# Edits to a minibinder against 5-formyltetrahydrofolate cyclo-ligase

A phenylalanine on a surface loop, with a lysine directly beside it, was the most distinctive feature of this site: a greasy ring in a strongly basic neighborhood. It belongs to 5-formyltetrahydrofolate cyclo-ligase from the Terrabacteria group. The binder was a 69-residue helical minibinder. Every structure and every outcome reported here was calculated, not measured at the bench.

Target sequence: MMKSEIRKMMLERRNTSSKKELNRKNKSIIQEILADDRFKRAETVAIYYPMGNEVNLLTLMKDHKRFAFPKVEPDGIHFYLFDPHIKFVKSKFGVMEPPQGELVDDQIDYMLAPALAISKDLYRVGFGKGYYDQFLSKHRPRTVIGVIFDFQELDTIPFDDHDQKLDGYMKGHL

Starting binder sequence: MDVFFFDFDDDQRTLGERLADALMDDDDDEFFDAFSALNDPDAFQLFLILLQERLEERRRRRRRRRRRR

Modelled complex:
């Protein structure tokens, strides 16, 4: 199955799932992350602004950590520390992005990466722009964890030399 | 523009306030519900500001209680 077919299938499955069911799965994923010793030890956590029916991890920001958000720039994505005194801006794609602030690309202890699918051999299918794979080729956080709903797990996916392997993924408890 | 601050629902809180309250109350269902209506950077920014303020106040209260003992 090609990556484009996987993206279409998983977007449809996510978008046709009930909000109540997705919220239940979302809570389970949050609990799984909070229980991870690597998360507990992390000082700087890369997180993301959830779009559409992506797993929403923003409740993690109650934890006492340095949270960083991605911003798309001409040379790829970069991660900036959250600062409540610096206003986020909405990109033309509707993504809340930090303004330019404290750059932490090389200081990330724990990265939570969104995906449309993750294979059991730790490759991810994203939205097709390769931003996370490009970032990971240049800046490797101490721990890189993909985040999906359980139905987005696959045995295998197609990958090439540019695809970066995750350290693990969270799909919640069944 | 100013429509974003005008709400006809029974809840008089802004969306940013709803998000911060829900998170501090561990009410994940309310948090996700309020977040589904979020499309305004000002509302998101208010949420982040309020969250930080409330977490700091909770830490200050916990430190004061420990010092009294």
């Amino acid at each position: 199955m090609m990556k484009s077919e996987i993206r279409k299938m998983m977007l449809e499955r996510r978008n046709t799932s009930s909000k109540k069911e997705l919220n239940r799965k979302n809570k389970s994923i949050i609990q799984e992350i909070l229980a991870d010793d690597r998360f507990k030890r992390a000082e700087t956590v890369a997180i993301y602004y959830p779009m559409g029916n992506e797993v929403n991890l923003l409740t993690l920001m109650k934890d006492h950590k340095r949270f960083a958000f991605p911003k798309v720039e001409p040379d790829g994505i970069h991660f900036y520390l959250f600062d409540p005194h610096i206003k986020f801006v909405k990109s033309k794609f509707g993504v809340m992005e930090p303004p330019q602030g404290e750059l932490v690309d090389d200081q990330i202890d724990y990265m939570l990466a969104p995906a449309l699918a993750i294979s059991k051999d730790l490759y991810r299918v994203g939205f097709g722009k390769g931003y996370y794979d490009q970032f990971l080729s240049k800046h490797r956080p101490r721990t890189v964890i993909g985040v999906i709903f359980d139905f987005q797990e696959l045995d295998t996916i197609p990958f090439d030399d540019h695809d970066q392997k995750l350290d693990g993924y969270m799909k919640g408890h069944l | 523009m100013d429509v974003f601050f005008f709400d006809f629902d029974d809840d008089q809180r802004t969306l940013g306030e709803r998000l911060a309250d829900a998170l501090m109350d561990d009410d994940d269902d309310e948090f996700f519900d309020a977040f589904s209506a979020l499309n305004d950077p000002d509302a998101f920014q208010l949420f982040l500001i309020l969250l930080q303020e409330r977490l700091e106040e909770r830490r200050r209260r916990r430190r004061r209680r420990r010092r009294r003992r």

The phenylalanine was target Phe88, and its neighbor was Lys87. In the starting model, binder Phe44 and Leu48 lay against Phe88, while the side chain of binder Gln45 hydrogen-bonded to the backbone of the same loop. Binder Phe31, Phe32 and Phe35 covered target Leu58, Tyr49 and nearby residues. Binder aspartates faced target Lys19, Lys27, Lys62 and Lys87. Each trial below was compared with the parent sequence, meaning the best design at that point.

## 1. p.Val3Arg/p.Ile49Leu

Val3, in a loop near the binder's start, had no steady contact with the target. Ile49, in helix 3, rested on target Pro84. The pair was examined together, and the predicted call was enhanced binding, so both edits were carried forward. Leu49 touched His85 as well as Pro84, while Arg3 still met nothing steadily. The wider nonpolar contact may have helped, but the trial did not separate the two edits.

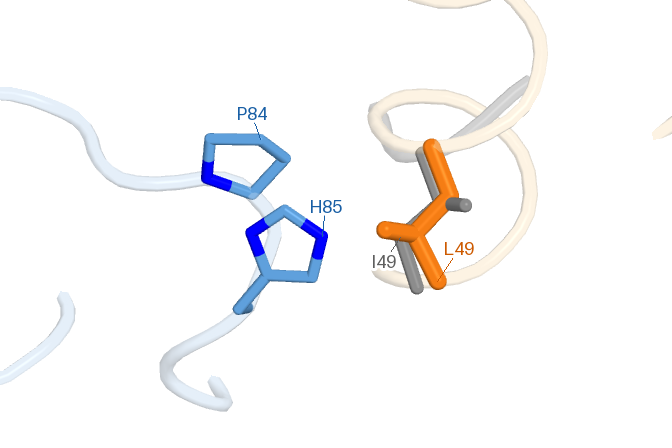
Close-up of p.Ile49Leu, with the old side chain in gray, the new one in orange and target Pro84 and His85 in blue. In every panel, a dashed line is a polar contact in that particular model; the description keeps to bonds found in a majority of the models.

## 2. p.Asp26Glu

Asp26, in the loop before helix 2, formed a salt bridge with target Lys62. On the matter of this edit, binding was predicted to suffer, and the parent sequence was kept. Glu26 still paired with Lys62, but binder Ser36 lost its hydrogen bond to target Lys19. The charge was unchanged, so the extra length of glutamate was the likelier problem.

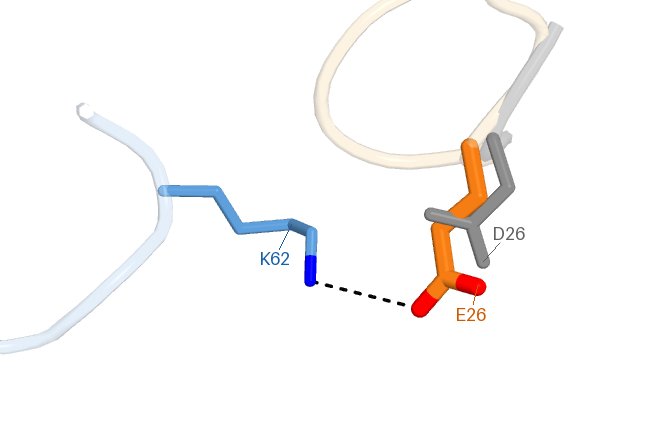
Close-up of p.Asp26Glu beside target Lys62.

## 3. p.Phe32Leu/p.Asn39Thr

Phe32, in helix 2, sat against target Asn23, Asn26 and Asn56. Asn39, in the loop before helix 3, used its backbone to hydrogen-bond target Lys90. The complex bearing both edits was likely looser than with the parent sequence, which stayed in place. Leu32 kept Asn23 and Asn56 but not Asn26, and Thr39 had no steady contact. Both losses fit the prediction, though their shares could not be divided.

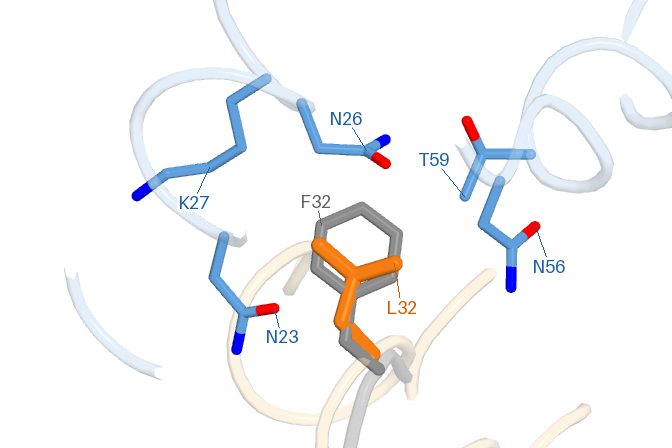
Close-up of p.Phe32Leu with target Asn23, Asn26, Lys27, Asn56 and Thr59.

## 4. p.Asp28Glu/p.Leu55Asp

Asp28, in helix 2, lay against target Lys27. Leu55, toward the far end of helix 3, covered part of target Lys62. With both edits in place, the target was predicted to be engaged far worse than by the parent sequence, and neither was kept. The model gave no dependable placement, so new contacts could not be read. Replacing a nonpolar leucine with a charged residue may have contributed, but the pair was never split.

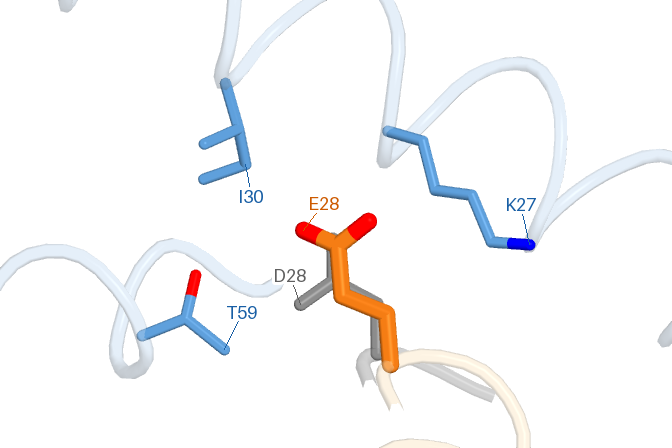
Close-up of p.Asp28Glu with target Lys27, Ile30 and Thr59.

## 5. p.Pro41Phe/p.Leu51Val

Pro41, at the beginning of helix 3, touched target Met96. Leu51, farther along that helix, touched target Met61. With both edits in place, binding was predicted to be far weaker than for the parent sequence, which was retained. The arrangement of the complex was too uncertain to interpret. A bulkier residue at 41 and a smaller one at 51 could each have disturbed the fit, and this trial could not say which mattered.

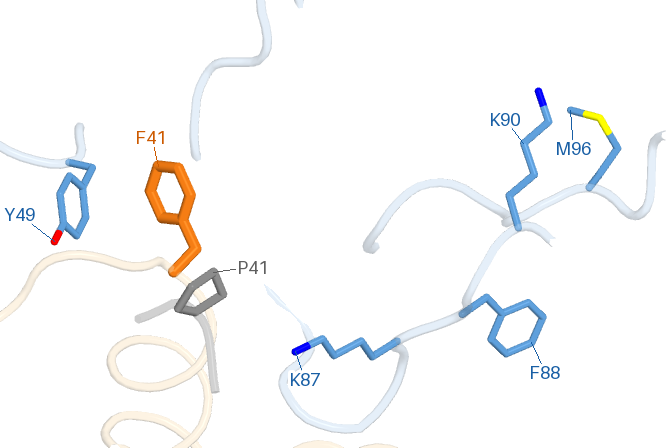
Close-up of p.Pro41Phe with target Tyr49, Lys87, Phe88, Lys90 and Met96.

## 6. p.Phe31Asp/p.Gln45Ile

Phe31, in helix 2, covered target Leu58 and Thr59. The side chain of Gln45, in helix 3, hydrogen-bonded to the backbone of target Pro84 and Phe88. The two edits were examined together, and the predicted call was severely reduced binding; the parent sequence stood. No reliable pose emerged. Aspartate is a poor match for Leu58, and isoleucine's side chain cannot hydrogen-bond, so either edit could plausibly have done harm.

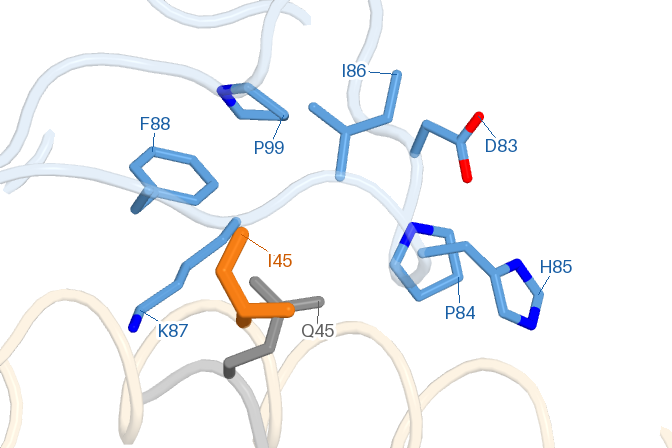
Close-up of p.Gln45Ile, the variant laid onto the earlier design's pose, with target Asp83, Pro84, His85, Ile86, Lys87, Phe88 and Pro99.

## 7. p.Phe31Asn

Phe31 was edited alone this time, from the same contacts with target Leu58 and Thr59. On the matter of this edit, binding was predicted to suffer badly, and the phenylalanine remained. Asn31 could not be placed with any assurance against the target. Because nothing else had changed, the loss traced to this position. The likely reason was a small polar side chain replacing a large nonpolar ring beside Leu58.

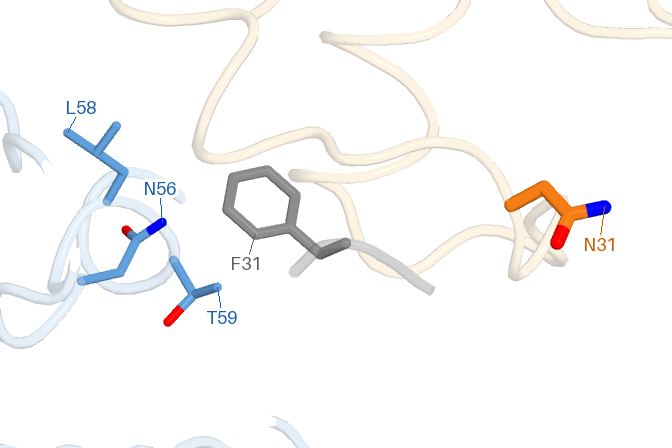
Close-up of p.Phe31Asn, the variant laid onto the earlier design's pose, with target Asn56, Leu58 and Thr59.

## 8. p.Pro41Trp

Pro41 still touched target Met96 at the start of helix 3. The complex bearing tryptophan here was likely looser than with the parent sequence, and proline was kept. Trp41 actually reached more of the target, meeting Tyr49, Phe88 and Met96, and binder Phe32 gained contact with Lys27. However, the hydrogen bonds from binder Ser36 to Lys19 and from binder Arg59 to His64 disappeared. The large ring may have shifted the binder enough to cost those polar contacts.

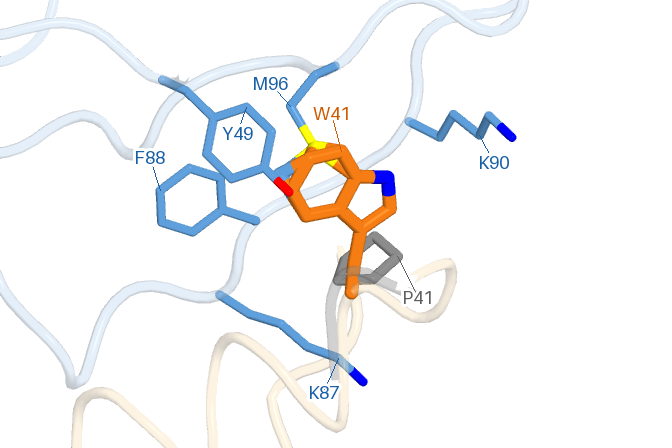
Close-up of p.Pro41Trp with target Tyr49, Lys87, Phe88, Lys90 and Met96.

## 9. p.Ser36Glu/p.Gln52Glu

Ser36, in helix 2, hydrogen-bonded to target Lys19. Gln52, in helix 3, lay against target Pro84. With both edits in place, the target was predicted to be engaged about as well as by the parent sequence, so neither was carried forward. Glu36 formed a salt bridge with Lys19, and Glu52 kept Pro84 while adding a hydrogen bond to His85. Glu36 largely replaced one polar contact with another, which may be why little changed overall.

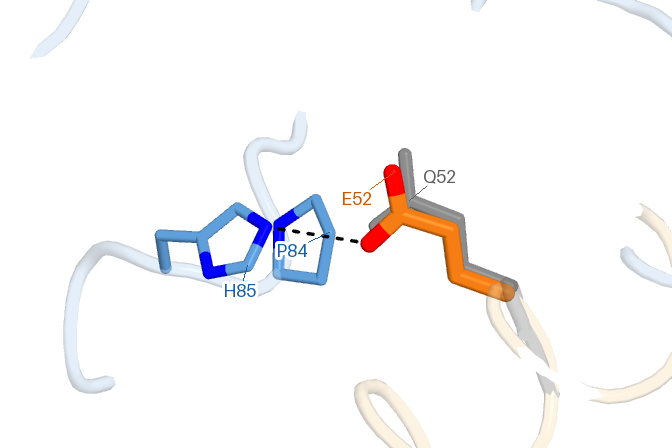
Close-up of p.Gln52Glu with target Pro84 and His85.

## 10. p.Phe35Ile/p.Leu48Ile

Phe35, in helix 2, covered target Tyr49, Pro50 and Leu58. Leu48, in helix 3, met target Met61, Phe82 and Phe88. With both edits in place, binding was predicted to be far weaker than for the parent sequence, which was left unchanged. The modelled complex was not settled enough to yield contacts. Losing the aromatic ring at 35 was a plausible cause, but the edit at 48 came with it.

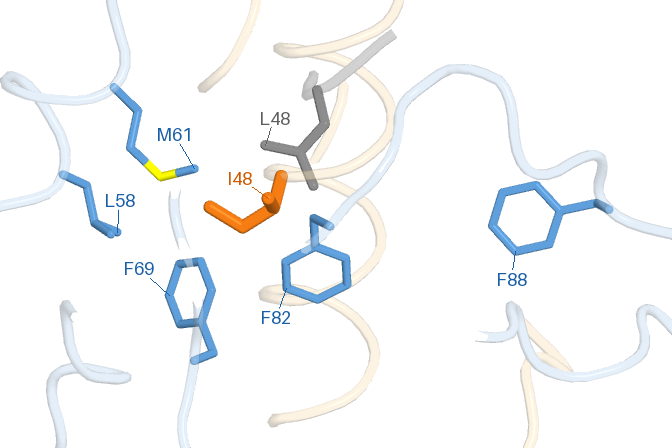
Close-up of p.Leu48Ile with target Leu58, Met61, Phe69, Phe82 and Phe88.

## 11. p.Phe35Trp/p.Pro41Ser

Phe35 again faced target Tyr49, Pro50 and Leu58, and Pro41 again met Met96. The pair was examined, and the predicted call was a large reduction in binding; both original residues stayed. No firm placement was obtained. Tryptophan preserved aromatic character but added bulk, while serine gave up nonpolar surface, and the two effects could not be told apart.

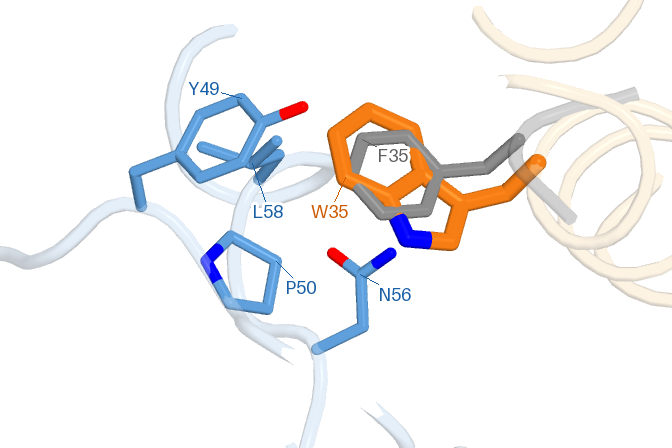
Close-up of p.Phe35Trp with target Tyr49, Pro50, Asn56 and Leu58.

## 12. p.Phe44Val

Phe44, in helix 3, sat against target Tyr49 and Phe88. On the matter of this single edit, binding was predicted to suffer greatly, and phenylalanine was retained. The position of Val44 against the target could not be trusted. Valine is nonpolar too, so the likely shortfall was size and the missing aromatic ring.

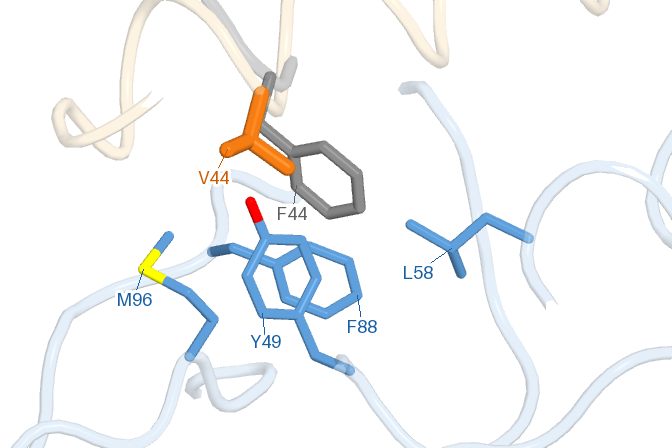
Close-up of p.Phe44Val with target Tyr49, Leu58, Phe88 and Met96.

## 13. p.Asp29Glu

Asp29, in helix 2, formed a salt bridge with target Lys27. The complex bearing this edit was likely looser than with the parent sequence, which was kept. Glu29 made no steady contact with the target. It carried the same charge, so its greater length probably suited this spot less well.

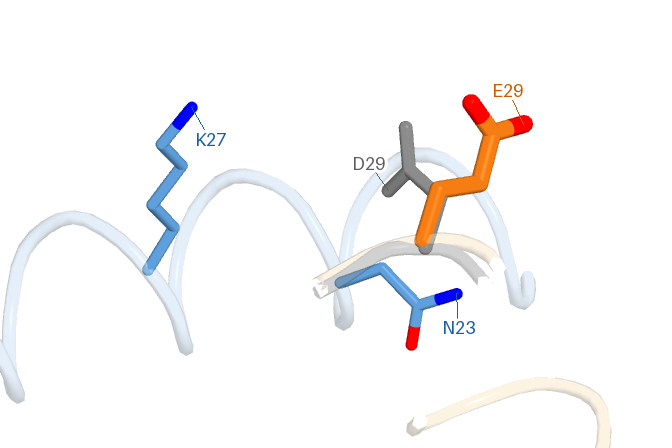
Close-up of p.Asp29Glu with target Asn23 and Lys27.

## 14. p.Asp2Arg/p.Met24Phe

Asp2, near the binder's start, had no steady target contact. Met24, in helix 1, only grazed target Lys62. With both edits in place, the target was predicted to be engaged better than by the parent sequence, and both were carried forward. Phe24 lay firmly against Lys62, while Arg2 remained without steady contact. Binder Leu23 gained a backbone hydrogen bond to Lys62, Leu55 reached His64, and Leu48 exchanged Met61 for Pro84. The broad ring at 24 may have helped cover the lysine, though credit could not be assigned to one edit.

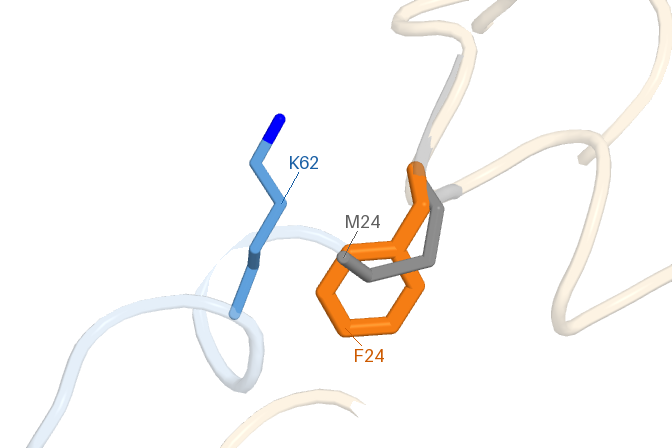
Close-up of p.Met24Phe with target Lys62.

## 15. p.Phe6Tyr/p.Leu55Gly

Phe6, in a loop, had no steady target contact. Leu55, in helix 3, now touched target Lys62 and His64. With both edits in place, binding was predicted to be far weaker than for the parent sequence, so neither was adopted. The model did not settle on a credible pose. Glycine removed leucine's nonpolar side chain, a possible cause that the accompanying edit left unproven.

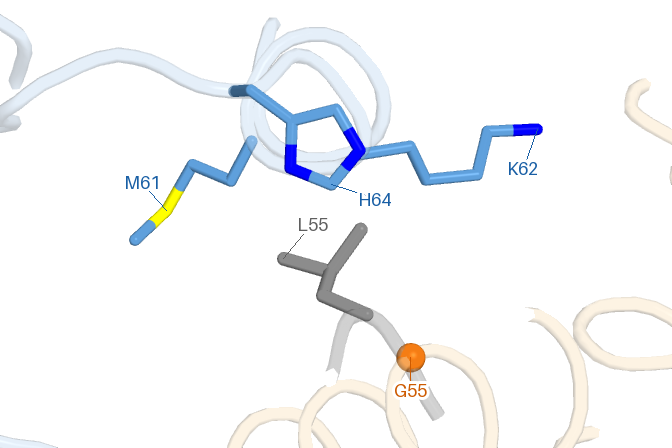
Close-up of p.Leu55Gly with target Met61, Lys62 and His64.

## 16. p.Asp28Asn/p.Gln45Arg

Asp28 lay against target Lys27. The side chain of Gln45 hydrogen-bonded to the backbone of target Pro84, Ile86 and Phe88 and also rested on Lys87. The two edits were examined together, and the predicted call was strongly reduced binding; the parent sequence was kept. Asn28 still touched Lys27, but Arg45 found no steady partner. Binder Asn39 and Arg59 also lost their hydrogen bonds to Lys90 and His64. Repulsion between Arg45 and nearby Lys87 was a reasonable inference, although the pair was not separated.

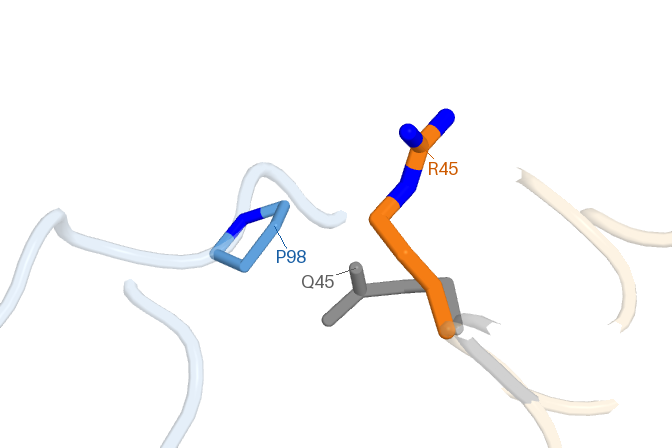
Close-up of p.Gln45Arg, the old binder laid onto the new pose, with target Pro98.

## 17. p.Leu48Gly

Leu48, in helix 3, covered target Phe82, Pro84 and Phe88. On the matter of this edit, binding was predicted to improve, and glycine was carried forward. Gly48 itself only brushed Phe82 and Pro84, but binder Phe44 gained contact with Phe82. Removing the leucine side chain may have made room for that ring. The contacts explained the gain only in part, since leucine's own were largely given up.

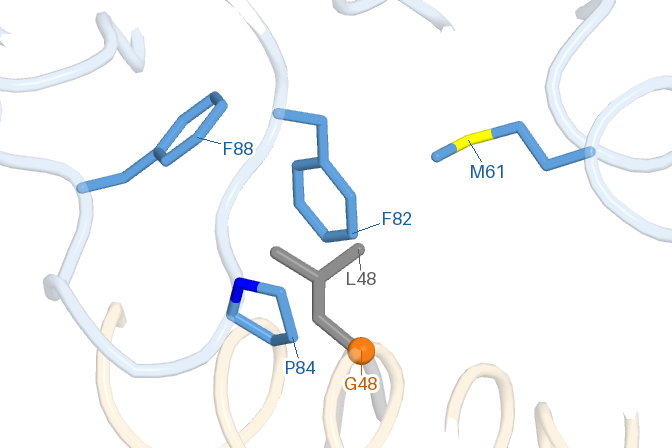
Close-up of p.Leu48Gly with target Met61, Phe82, Pro84 and Phe88.

## 18. p.Leu38Val/p.Gln52Glu

Leu38, in the loop before helix 3, made slight contact with target Tyr49. Gln52 lay against target Pro84. The complex bearing both edits was likely looser than with the parent sequence, which was retained. Val38 touched Tyr49 no more than leucine had, while Glu52 met Pro84 and His85 and hydrogen-bonded to His85. Binder Asp33 and Gln45 gained hydrogen bonds, to Asn23 and to the backbone of His85, whereas Pro41 lost Lys87. These contacts did not explain the result.

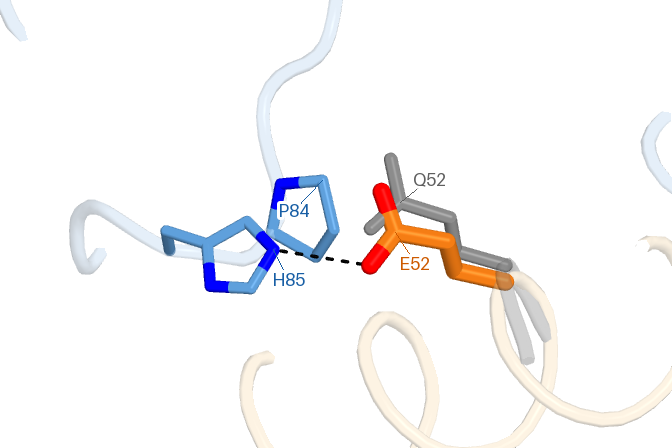
Close-up of p.Gln52Glu with target Pro84 and His85.

## The best design

The best design was the product of trial 17. It combined p.Asp2Arg, p.Val3Arg, p.Met24Phe, p.Leu48Gly and p.Ile49Leu, and it was predicted to bind far better than the starting design.

Final binder sequence: MRRFFFDFDDDQRTLGERLADALFDDDDDEFFDAFSALNDPDAFQLFGLLLQERLEERRRRRRRRRRRR

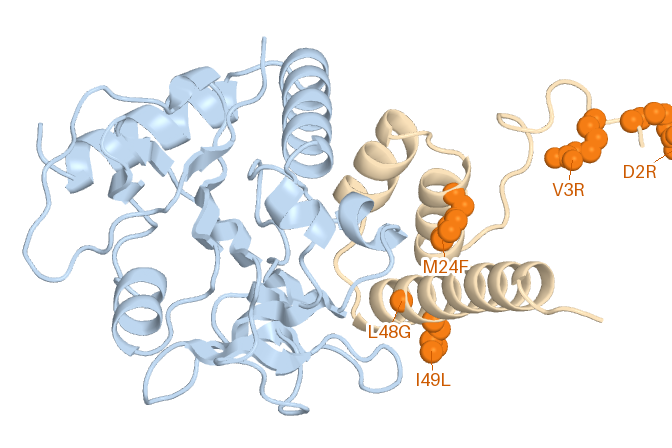
The whole final complex, with the target in pale blue, the binder in pale orange and the side chains that differ from the start as orange spheres.

## What this target wanted from a binder

The predictions favored large aromatic side chains at the center of the interface. Phe31 and Phe44 had the clearest support, since single edits to asparagine and valine respectively were each costly. Phe35 and Phe32 probably belonged with them, but they were changed only alongside other residues.

Around that center, the target's lysines favored acidic partners of the right length. Aspartate was preferred to glutamate at positions 26 and 29, each tested alone. Asp33 and Asp42 paired with Lys19 and Lys87 in the final model but were never edited.

At position 45, glutamine's uncharged, hydrogen-bonding side chain appeared to suit the loop around Phe88; isoleucine and arginine both appeared in much poorer designs, always with a second edit. Leucine at 55 had similar, equally shared support. Proline was favored over tryptophan at 41, even though tryptophan touched more of the target. Glycine was favored over leucine at 48, a reminder that filling space was not always rewarded.

The predictions therefore advised against shrinking or polarizing the aromatic core, lengthening the aspartates at 26 and 29, or judging an edit by its number of contacts alone. Placing positive charge beside Lys87 also looked unwise, with less certainty.